# Reshaping a minibinder against RecO

The surface this minibinder covers on RecO, a DNA repair protein from the Patescibacteria group, spans strands rich in aromatic side chains, a neighbouring loop, and a helix bearing tyrosines and charged residues. All structures and binding effects here come from computation, with none measured.

Target: MFSMIKTSGFVIKKYDFREYDRIYTVYTEELGKVPIFVRSARKIKSKLAPGLENFNEVRLNFIKGRIFNHLAGWSTTVANSKILRETEKIEATYDCLYLLDRLIKEEEPDKNIFGLLKEVINAINTPFFLPLSKGELEGVLQKIKVYFFWRLVDSLGYRPQLDSCAFCGNLIKEESRELRFNITDNIIICRQCAGDGMAIGEQTLQTLKQIFQFSLNSFLNLELDEQLISITNKSKQIKLSEL

Starting binder: DEEDIDELEDEIAPELQEMLKEIGTSEDPKEIAAQFGLRVPASLSPEEIVKELAEFILSLLEKYEAS

Predicted complex (target, then binder):
Amino acid sequence: MFSMIKTSGFVIKKYDFREYDRIYTVYTEELGKVPIFVRSARKIKSKLAPGLENFNEVRLNFIKGRIFNHLAGWSTTVANSKILRETEKIEATYDCLYLLDRLIKEEEPDKNIFGLLKEVINAINTPFFLPLSKGELEGVLQKIKVYFFWRLVDSLGYRPQLDSCAFCGNLIKEESRELRFNITDNIIICRQCAGDGMAIGEQTLQTLKQIFQFSLNSFLNLELDEQLISITNKSKQIKLSEL
Amino acid sequence: DEEDIDELEDEIAPELQEMLKEIGTSEDPKEIAAQFGLRVPASLSPEEIVKELAEFILSLLEKYEAS
Repeated sequence: MFSMIKTSGFVIKKYDFREYDRIYTVYTEELGKVPIFVRSARKIKSKLAPGLENFNEVRLNFIKGRIFNHLAGWSTTVANSKILRETEKIEATYDCLYLLDRLIKEEEPDKNIFGLLKEVINAINTPFFLPLSKGELEGVLQKIKVYFFWRLVDSLGYRPQLDSCAFCGNLIKEESRELRFNITDNIIICRQCAGDGMAIGEQTLQTLKQIFQFSLNSFLNLELDEQLISITNKSKQIKLSEL
Repeated sequence: DEEDIDELEDEIAPELQEMLKEIGTSEDPKEIAAQFGLRVPASLSPEEIVKELAEFILSLLEKYEAS
């Protein structure tokens, strides 16, 4: 007796394997990150591979082996293939998928992470309300990537404590000045405790708090300042280097 | 069928062991990545490429050995 496993997922990475095969890393709703083996995926006549490389959400059917989950079939549940029409969208999507792949552990499902990935890929795929210049498009994609990073680290248990000083416990008020943010530990340090970290602006701190309070659509209406972008990029590099 | 899957994975396991050895002795990490068809971020160092590939192959072998 064999059992067929079904779950929704996103292909997040691929490996060419042997002469004609592929291994896909797939983030699944019910099983987390798993390897999916697809026999003959690299043959021109393959019926399994073409719909797996376009950022779609797919419903997968597979048989569990000792090493791999062996793909038996799939169908599209959410189309995201408009991403493929624009280089900037392709790059932003792969930036998110690489980050996800590197930061999550195998076989640890998380419905919040799955929902976040679904929301983010759909946002990248969706045309904006008005035609965007290249600079405007890159600005929107940068906001999406910032949101994805912080919501992902939150789901992994690393949400920064932004409401109180990590050393003394005193609440951070709107008028607080000379606050420091320690990127390595994701903590706020008040003027009085004078800890290590970079000076963080009042507006930057407020926008960072809003990432955890707002939906993606609401967050996209905010202006993104250069300090928040810098903090995000440095924190991302630290998390990736800790691997 | 499950018997075909088991036979295939028994065939694959020693191939993975050889790949891990090849990765560990390679002087050309980008050539190794190309064999896998990997899209490699431009910022990755050769050492990071090797580490990512080795970790992937090792994770597959650990699943096989745990069975």

Mutations are always in the 67-residue binder. Each variant is compared with the working design, the best so far.

## What does Glu11Lys/Phe36Tyr/Glu52Leu/Glu55Asp do?

Predicted binding is far weaker, with no reliable pose. Originally, Glu11 pairs with RecO's Arg18, Glu52 with its Lys13 and Arg102, and Glu55 with its Arg102, while Phe36 rests on target Tyr15. Disrupted charge pairing may contribute, but the mutations cannot be separated.

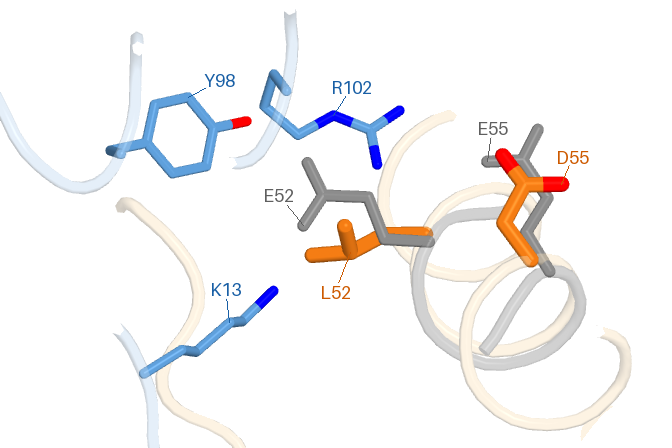
Glu52Leu/Glu55Asp overlaid on the earlier pose near RecO's Lys13, Tyr98 and Arg102, with old side chains gray, new ones orange and target residues blue. Here and below, any dashes link polar atoms that lie close in one sampled model; the text goes by what most predictions agree on, which may be fewer bonds.

## How does Leu8Tyr fare?

It scores below the working design. Tyrosine keeps leucine's contact with RecO's Phe37, reaches its Arg39 and His70, and hydrogen bonds to its Asp21. However, binder Glu52, Glu55 and Lys63 lose contacts, so the larger ring may shift the whole binder.

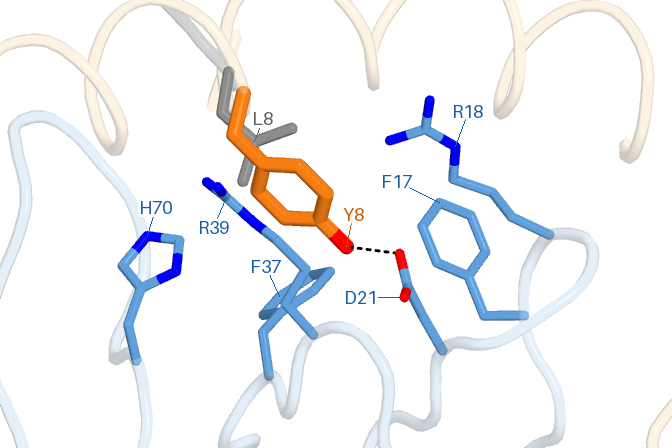
Leu8Tyr with RecO's Asp21, Phe37, Arg39 and His70.

## What about Ile5Leu/Asp6Asn/Ile12Arg/Lys51Val?

Computed binding goes down sharply, leaving no dependable pose. Ile5 normally touches RecO's Ile63 and His70, Asp6 pairs with its Arg66, and Lys51 hydrogen bonds to its Leu243 backbone. Ile12 sits among target Phe17, Phe37 and Phe68, where arginine's charge is plausibly costly.

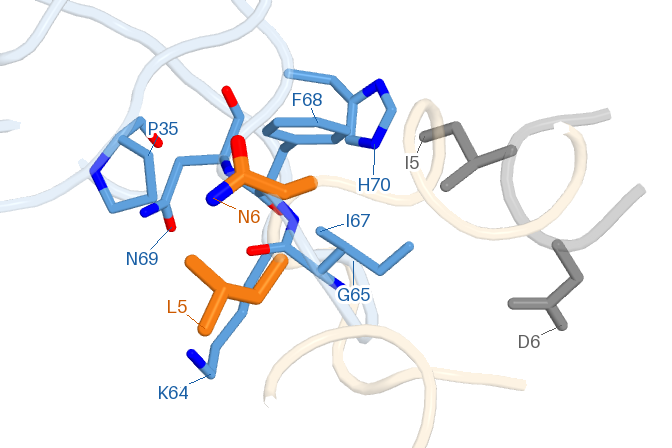
Ile5Leu/Asp6Asn overlaid on the earlier pose near RecO's Gly65, Ile67 and His70.

## Where does Arg39Leu/Pro41Leu/Glu52Asp/Phe56Tyr lead?

This set is expected to reduce affinity greatly, and its placement is uncertain. The binder's loop residues Arg39 and Pro41 ordinarily meet RecO's Tyr94 and Tyr98. Aspartate shortens position 52's reach toward target Lys13 and Arg102, while tyrosine adds a hydroxyl where Phe56 contacts target Tyr15 and Ile23. Any of these could matter.

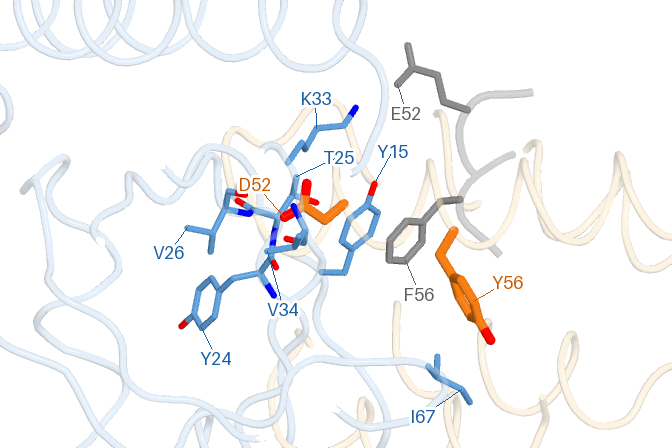
Glu52Asp/Phe56Tyr overlaid on the earlier pose near RecO's Tyr15 and Thr25.

## What follows from Asp10Ile/Lys51Arg/Phe56Glu/Leu60Ile?

Predicted binding is heavily reduced, without a credible pose. Isoleucine cannot keep Asp10's salt bridge to RecO's Arg66, and glutamate puts charge into Phe56's hydrophobic site. Both look more disruptive than altering Lys51, or Leu60 against target Pro35, Ile67 and Phe68, though none is isolated.

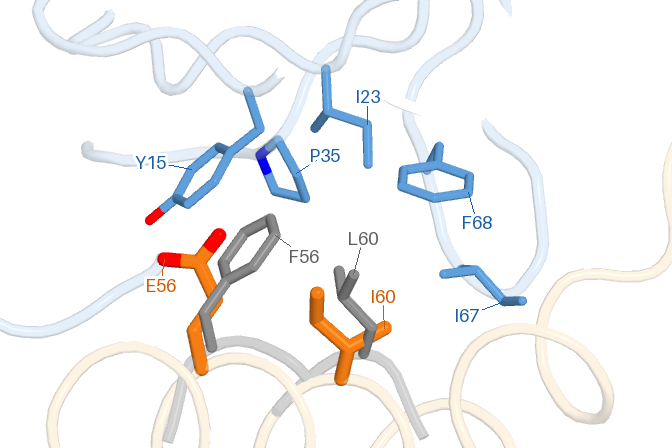
Phe56Glu/Leu60Ile overlaid on the earlier pose near RecO's Tyr15, Ile23 and Phe68.

## What does Leu53Met change?

Predicted binding is stronger, and this becomes the working design. Methionine, in the third helix, lies against RecO's Tyr15 as leucine does. Binder Glu15, Met19 and Leu38 gain contacts with target Phe17, Tyr15 and Lys13 respectively, although Glu52 loses its bridge to that lysine. The flexible side chain may let its neighbours settle closer.

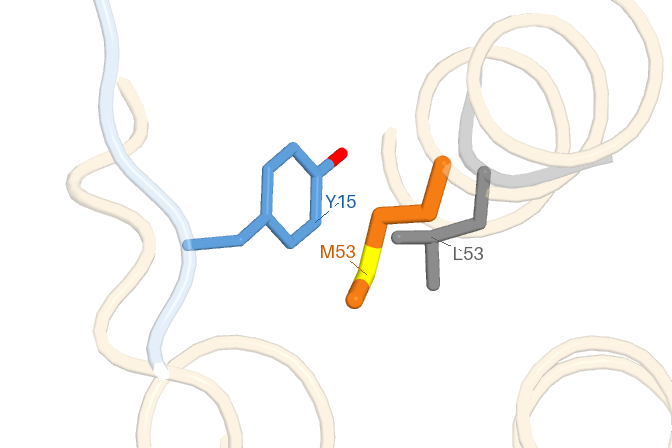
Leu53Met beside RecO's Tyr15.

## How does Ile12Phe compare?

Predicted binding is essentially unchanged, so isoleucine stays. The ring keeps contact with RecO's Phe17, Phe37 and Phe68 and extends to its Arg18 and His70. Binder Glu9 and Glu52 lose salt bridges, perhaps cancelling the extra packing.

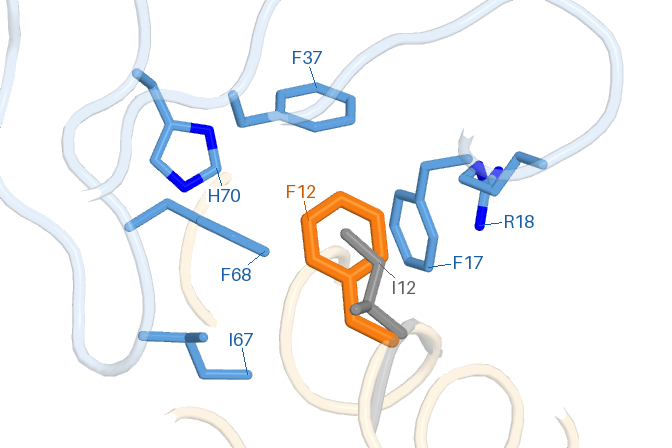
Ile12Phe among RecO's Phe17, Phe37 and Phe68.

## What comes of Ile5Leu/Leu8Pro/Leu16Arg/Phe56Val?

The variant scores far below the working design and finds no convincing pose. Ile5, Leu8 and Leu16 line the first helix, facing RecO's Ile63, Phe37 and Phe17 respectively. Proline could distort that helix, arginine brings charge to an aromatic patch, and valine offers target Tyr15 less surface than Phe56 does.

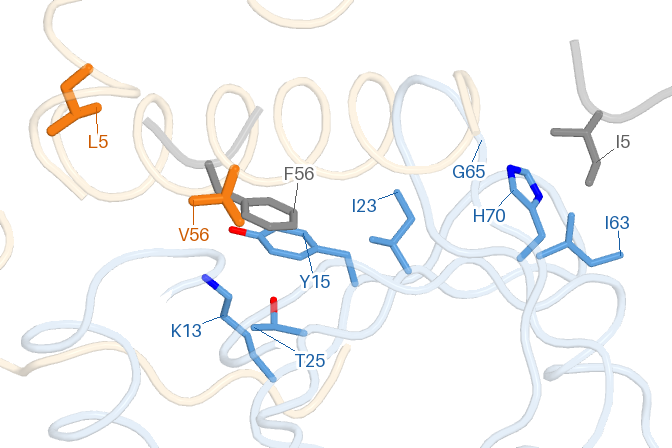
Phe56Val/Ile5Leu overlaid on the earlier pose near RecO's Tyr15, Ile23 and Ile63.

## And Leu8Ala/Glu9Ser/Ile12Met/Lys63Glu?

Computed binding drops steeply, with the pose unresolved. Glu9 normally hydrogen bonds to RecO's His70 and the backbone of its Arg66, Ile67 and Phe68, a network serine is probably too short to maintain. Lys63Glu reverses a charge paired with target Glu106 and Glu107, while the other mutations alter packing on target Phe37.

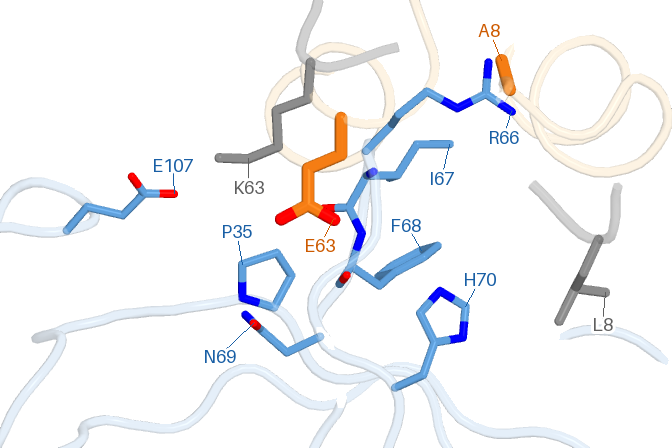
Lys63Glu/Leu8Ala overlaid on the earlier pose near RecO's Pro35, His70 and Glu107.

## What happens with Leu8Glu/Met19Ile/Pro41Glu/Leu44Trp?

Much weaker binding is predicted, and no trustworthy pose emerges. Each original side chain meets a RecO ring: Leu8 meets Phe37, Met19 meets Tyr15 and Phe17, and Pro41 and Leu44 meet Tyr98. Added charge or altered shape could spoil these nonpolar contacts.

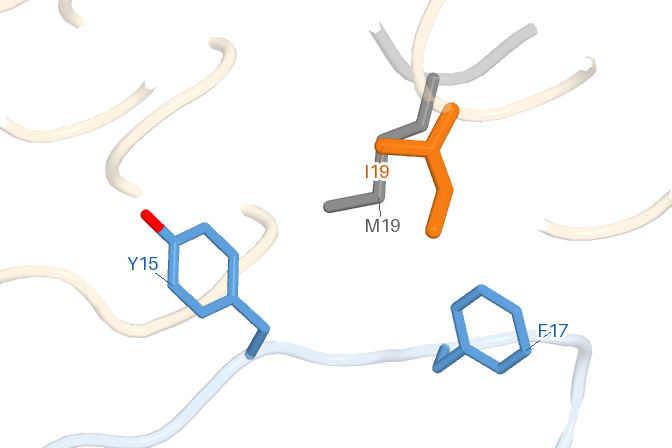
Met19Ile overlaid on the earlier pose near RecO's Tyr15 and Phe17.

## What effect has Glu9Gln/Leu38Gln/Ser59Asn/Tyr64Asn?

A large loss of affinity is expected, with no clear placement. Glutamine lacks the charge that pairs Glu9 with RecO's Arg66. Polar amides also replace Leu38, against target Lys13 and Tyr15, and Tyr64, against target Arg66 and Ile67. Ser59 only grazes the target, making it a less likely cause.

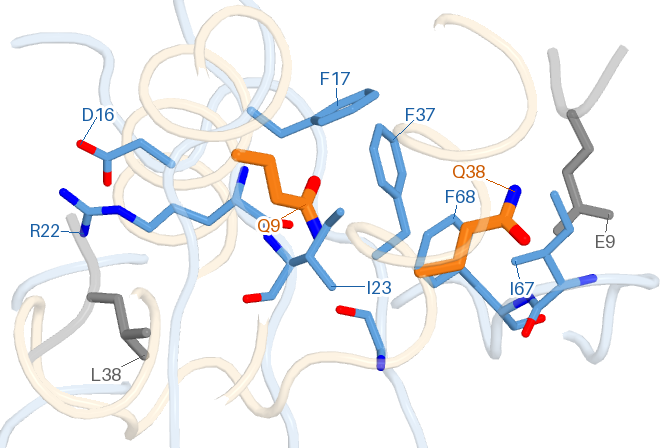
Glu9Gln/Leu38Gln overlaid on the earlier pose near RecO's Phe17, Ile67 and Phe68.

## How does Ala13Val/Glu15Gly/Ala42Ser/Glu52Tyr turn out?

Predicted binding is improved, and the working design takes all four mutations. Tyr52 gives up glutamate's salt bridge to RecO's Arg102 and hydrogen bond to its Tyr98. Instead it lies against both, reaches target Lys13 and hydrogen bonds to target Asp101. An aromatic ring suits those long side chains, while its hydroxyl supplies a donor.

Val13 and Ser42 contribute little or no direct contact, and Gly15 forfeits the bridge to target Arg18. Tyr52 seems the likeliest contributor, but it is not tested alone.

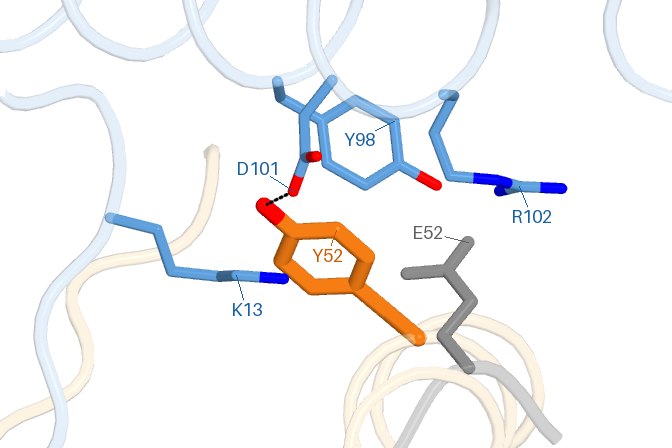
Glu52Tyr among RecO's Lys13, Tyr98, Asp101 and Arg102.

## Where does Gly15Leu/Glu22Lys/Arg39Glu/Tyr52Met land?

It scores below the working design. Leu15 adds packing on RecO's Phe17 and Arg18, Glu39 still meets its Tyr94, and Lys22 makes no lasting contact. Met52 keeps target Lys13 and Tyr98 but loses Asp101 and Arg102, possibly outweighing the gains.

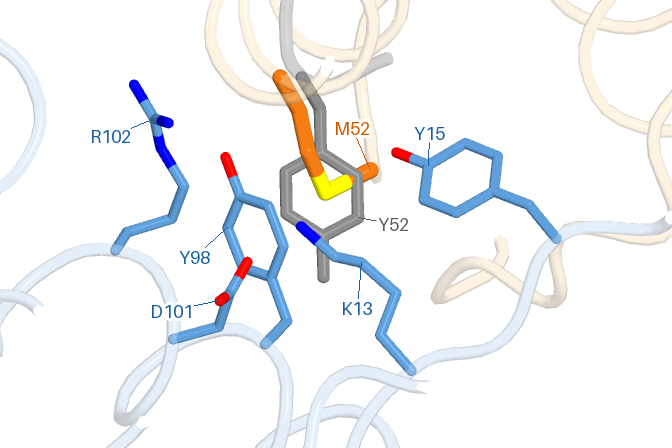
Tyr52Met near RecO's Lys13, Tyr98, Asp101 and Arg102.

## What does Arg39Glu do alone?

Computed binding hardly moves, and arginine is retained. Either side chain leans on RecO's Tyr94, suggesting that charge matters little here and that the previous decline involves the other mutations.

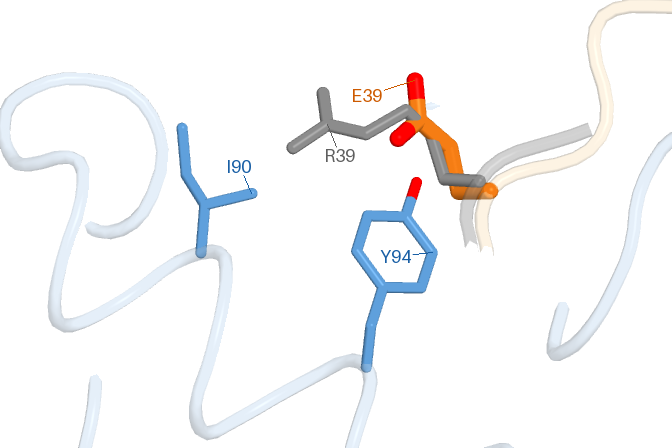
Arg39Glu beside RecO's Ile90 and Tyr94.

## What about Arg39Glu/Ser42Lys/Ile49Val/Tyr52Met?

Predicted binding is weaker. Glu39 adds a backbone hydrogen bond with RecO's Tyr98, Val49 brushes that ring, and Lys42 reaches target Glu91. Met52 retains target Arg102 this time but again loses Asp101. That repeated loss suggests tyrosine's hydrogen bond matters, without proving it.

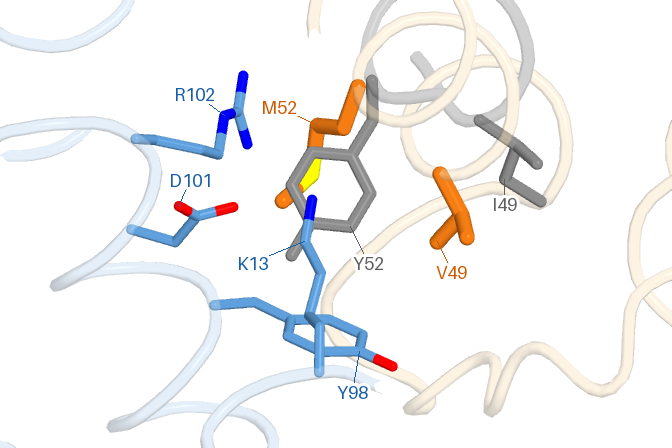
Tyr52Met/Ile49Val near RecO's Lys13, Tyr98, Asp101 and Arg102.

## Does Glu55Asp make a difference?

Predicted binding stays about level, so glutamate remains. Aspartate forms a salt bridge with RecO's Arg102, which Glu55 only skims. The contacts do not explain why this brings no benefit.

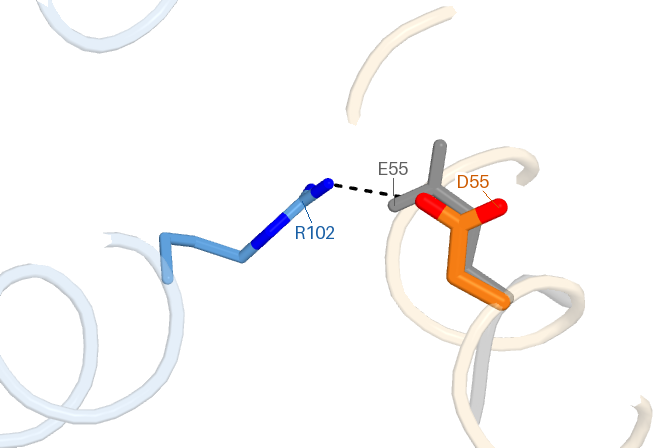
Glu55Asp beside RecO's Arg102.

## The resulting design

The best design carries Ala13Val/Glu15Gly/Ala42Ser/Glu52Tyr/Leu53Met. Its predicted binding is far stronger than the starting binder's, and its interface is confidently modelled.

Final binder: DEEDIDELEDEIVPGLQEMLKEIGTSEDPKEIAAQFGLRVPSSLSPEEIVKYMAEFILSLLEKYEAS

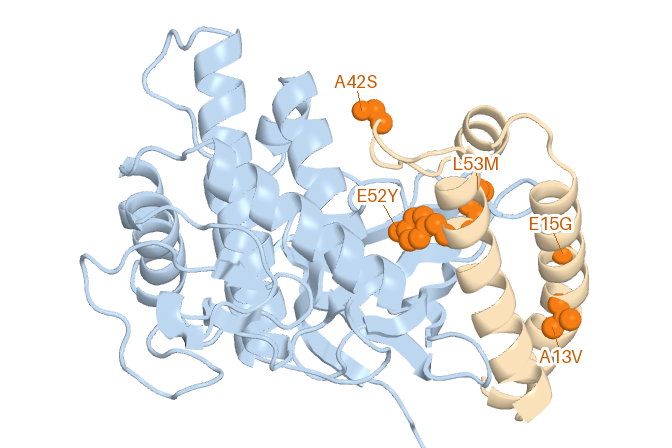
The final complex, with RecO pale blue, the binder pale orange and side chains differing from the start as orange spheres.

## What RecO wants from a binder

The predictions favor hydrophobic coverage of RecO's strands: binder Leu8, Ile12 and Leu16 over target Phe17 and Phe37, and binder Met19, Phe36, Leu38, Met53 and Phe56 around target Tyr15. Methionine is preferred to leucine at position 53, the only gain traced to a single mutation.

The favored design also holds the target loop around Arg66 with acidic Asp6, Glu9 and Asp10 and packing from Leu60 and Tyr64, while Lys63 pairs with target Glu106 and Glu107. Position 52 appears to suit tyrosine, which combines packing with a hydrogen bond to target Asp101. Positions 39 and 55 tolerate the single substitutions tried.

The predictions argue against tyrosine at position 8 and, more tentatively because these changes come in groups, against charging or shrinking hydrophobic contact residues, removing Glu9's carboxylate or reversing Lys63's charge. Extra local contacts alone are a poor guide, since they can accompany losses elsewhere.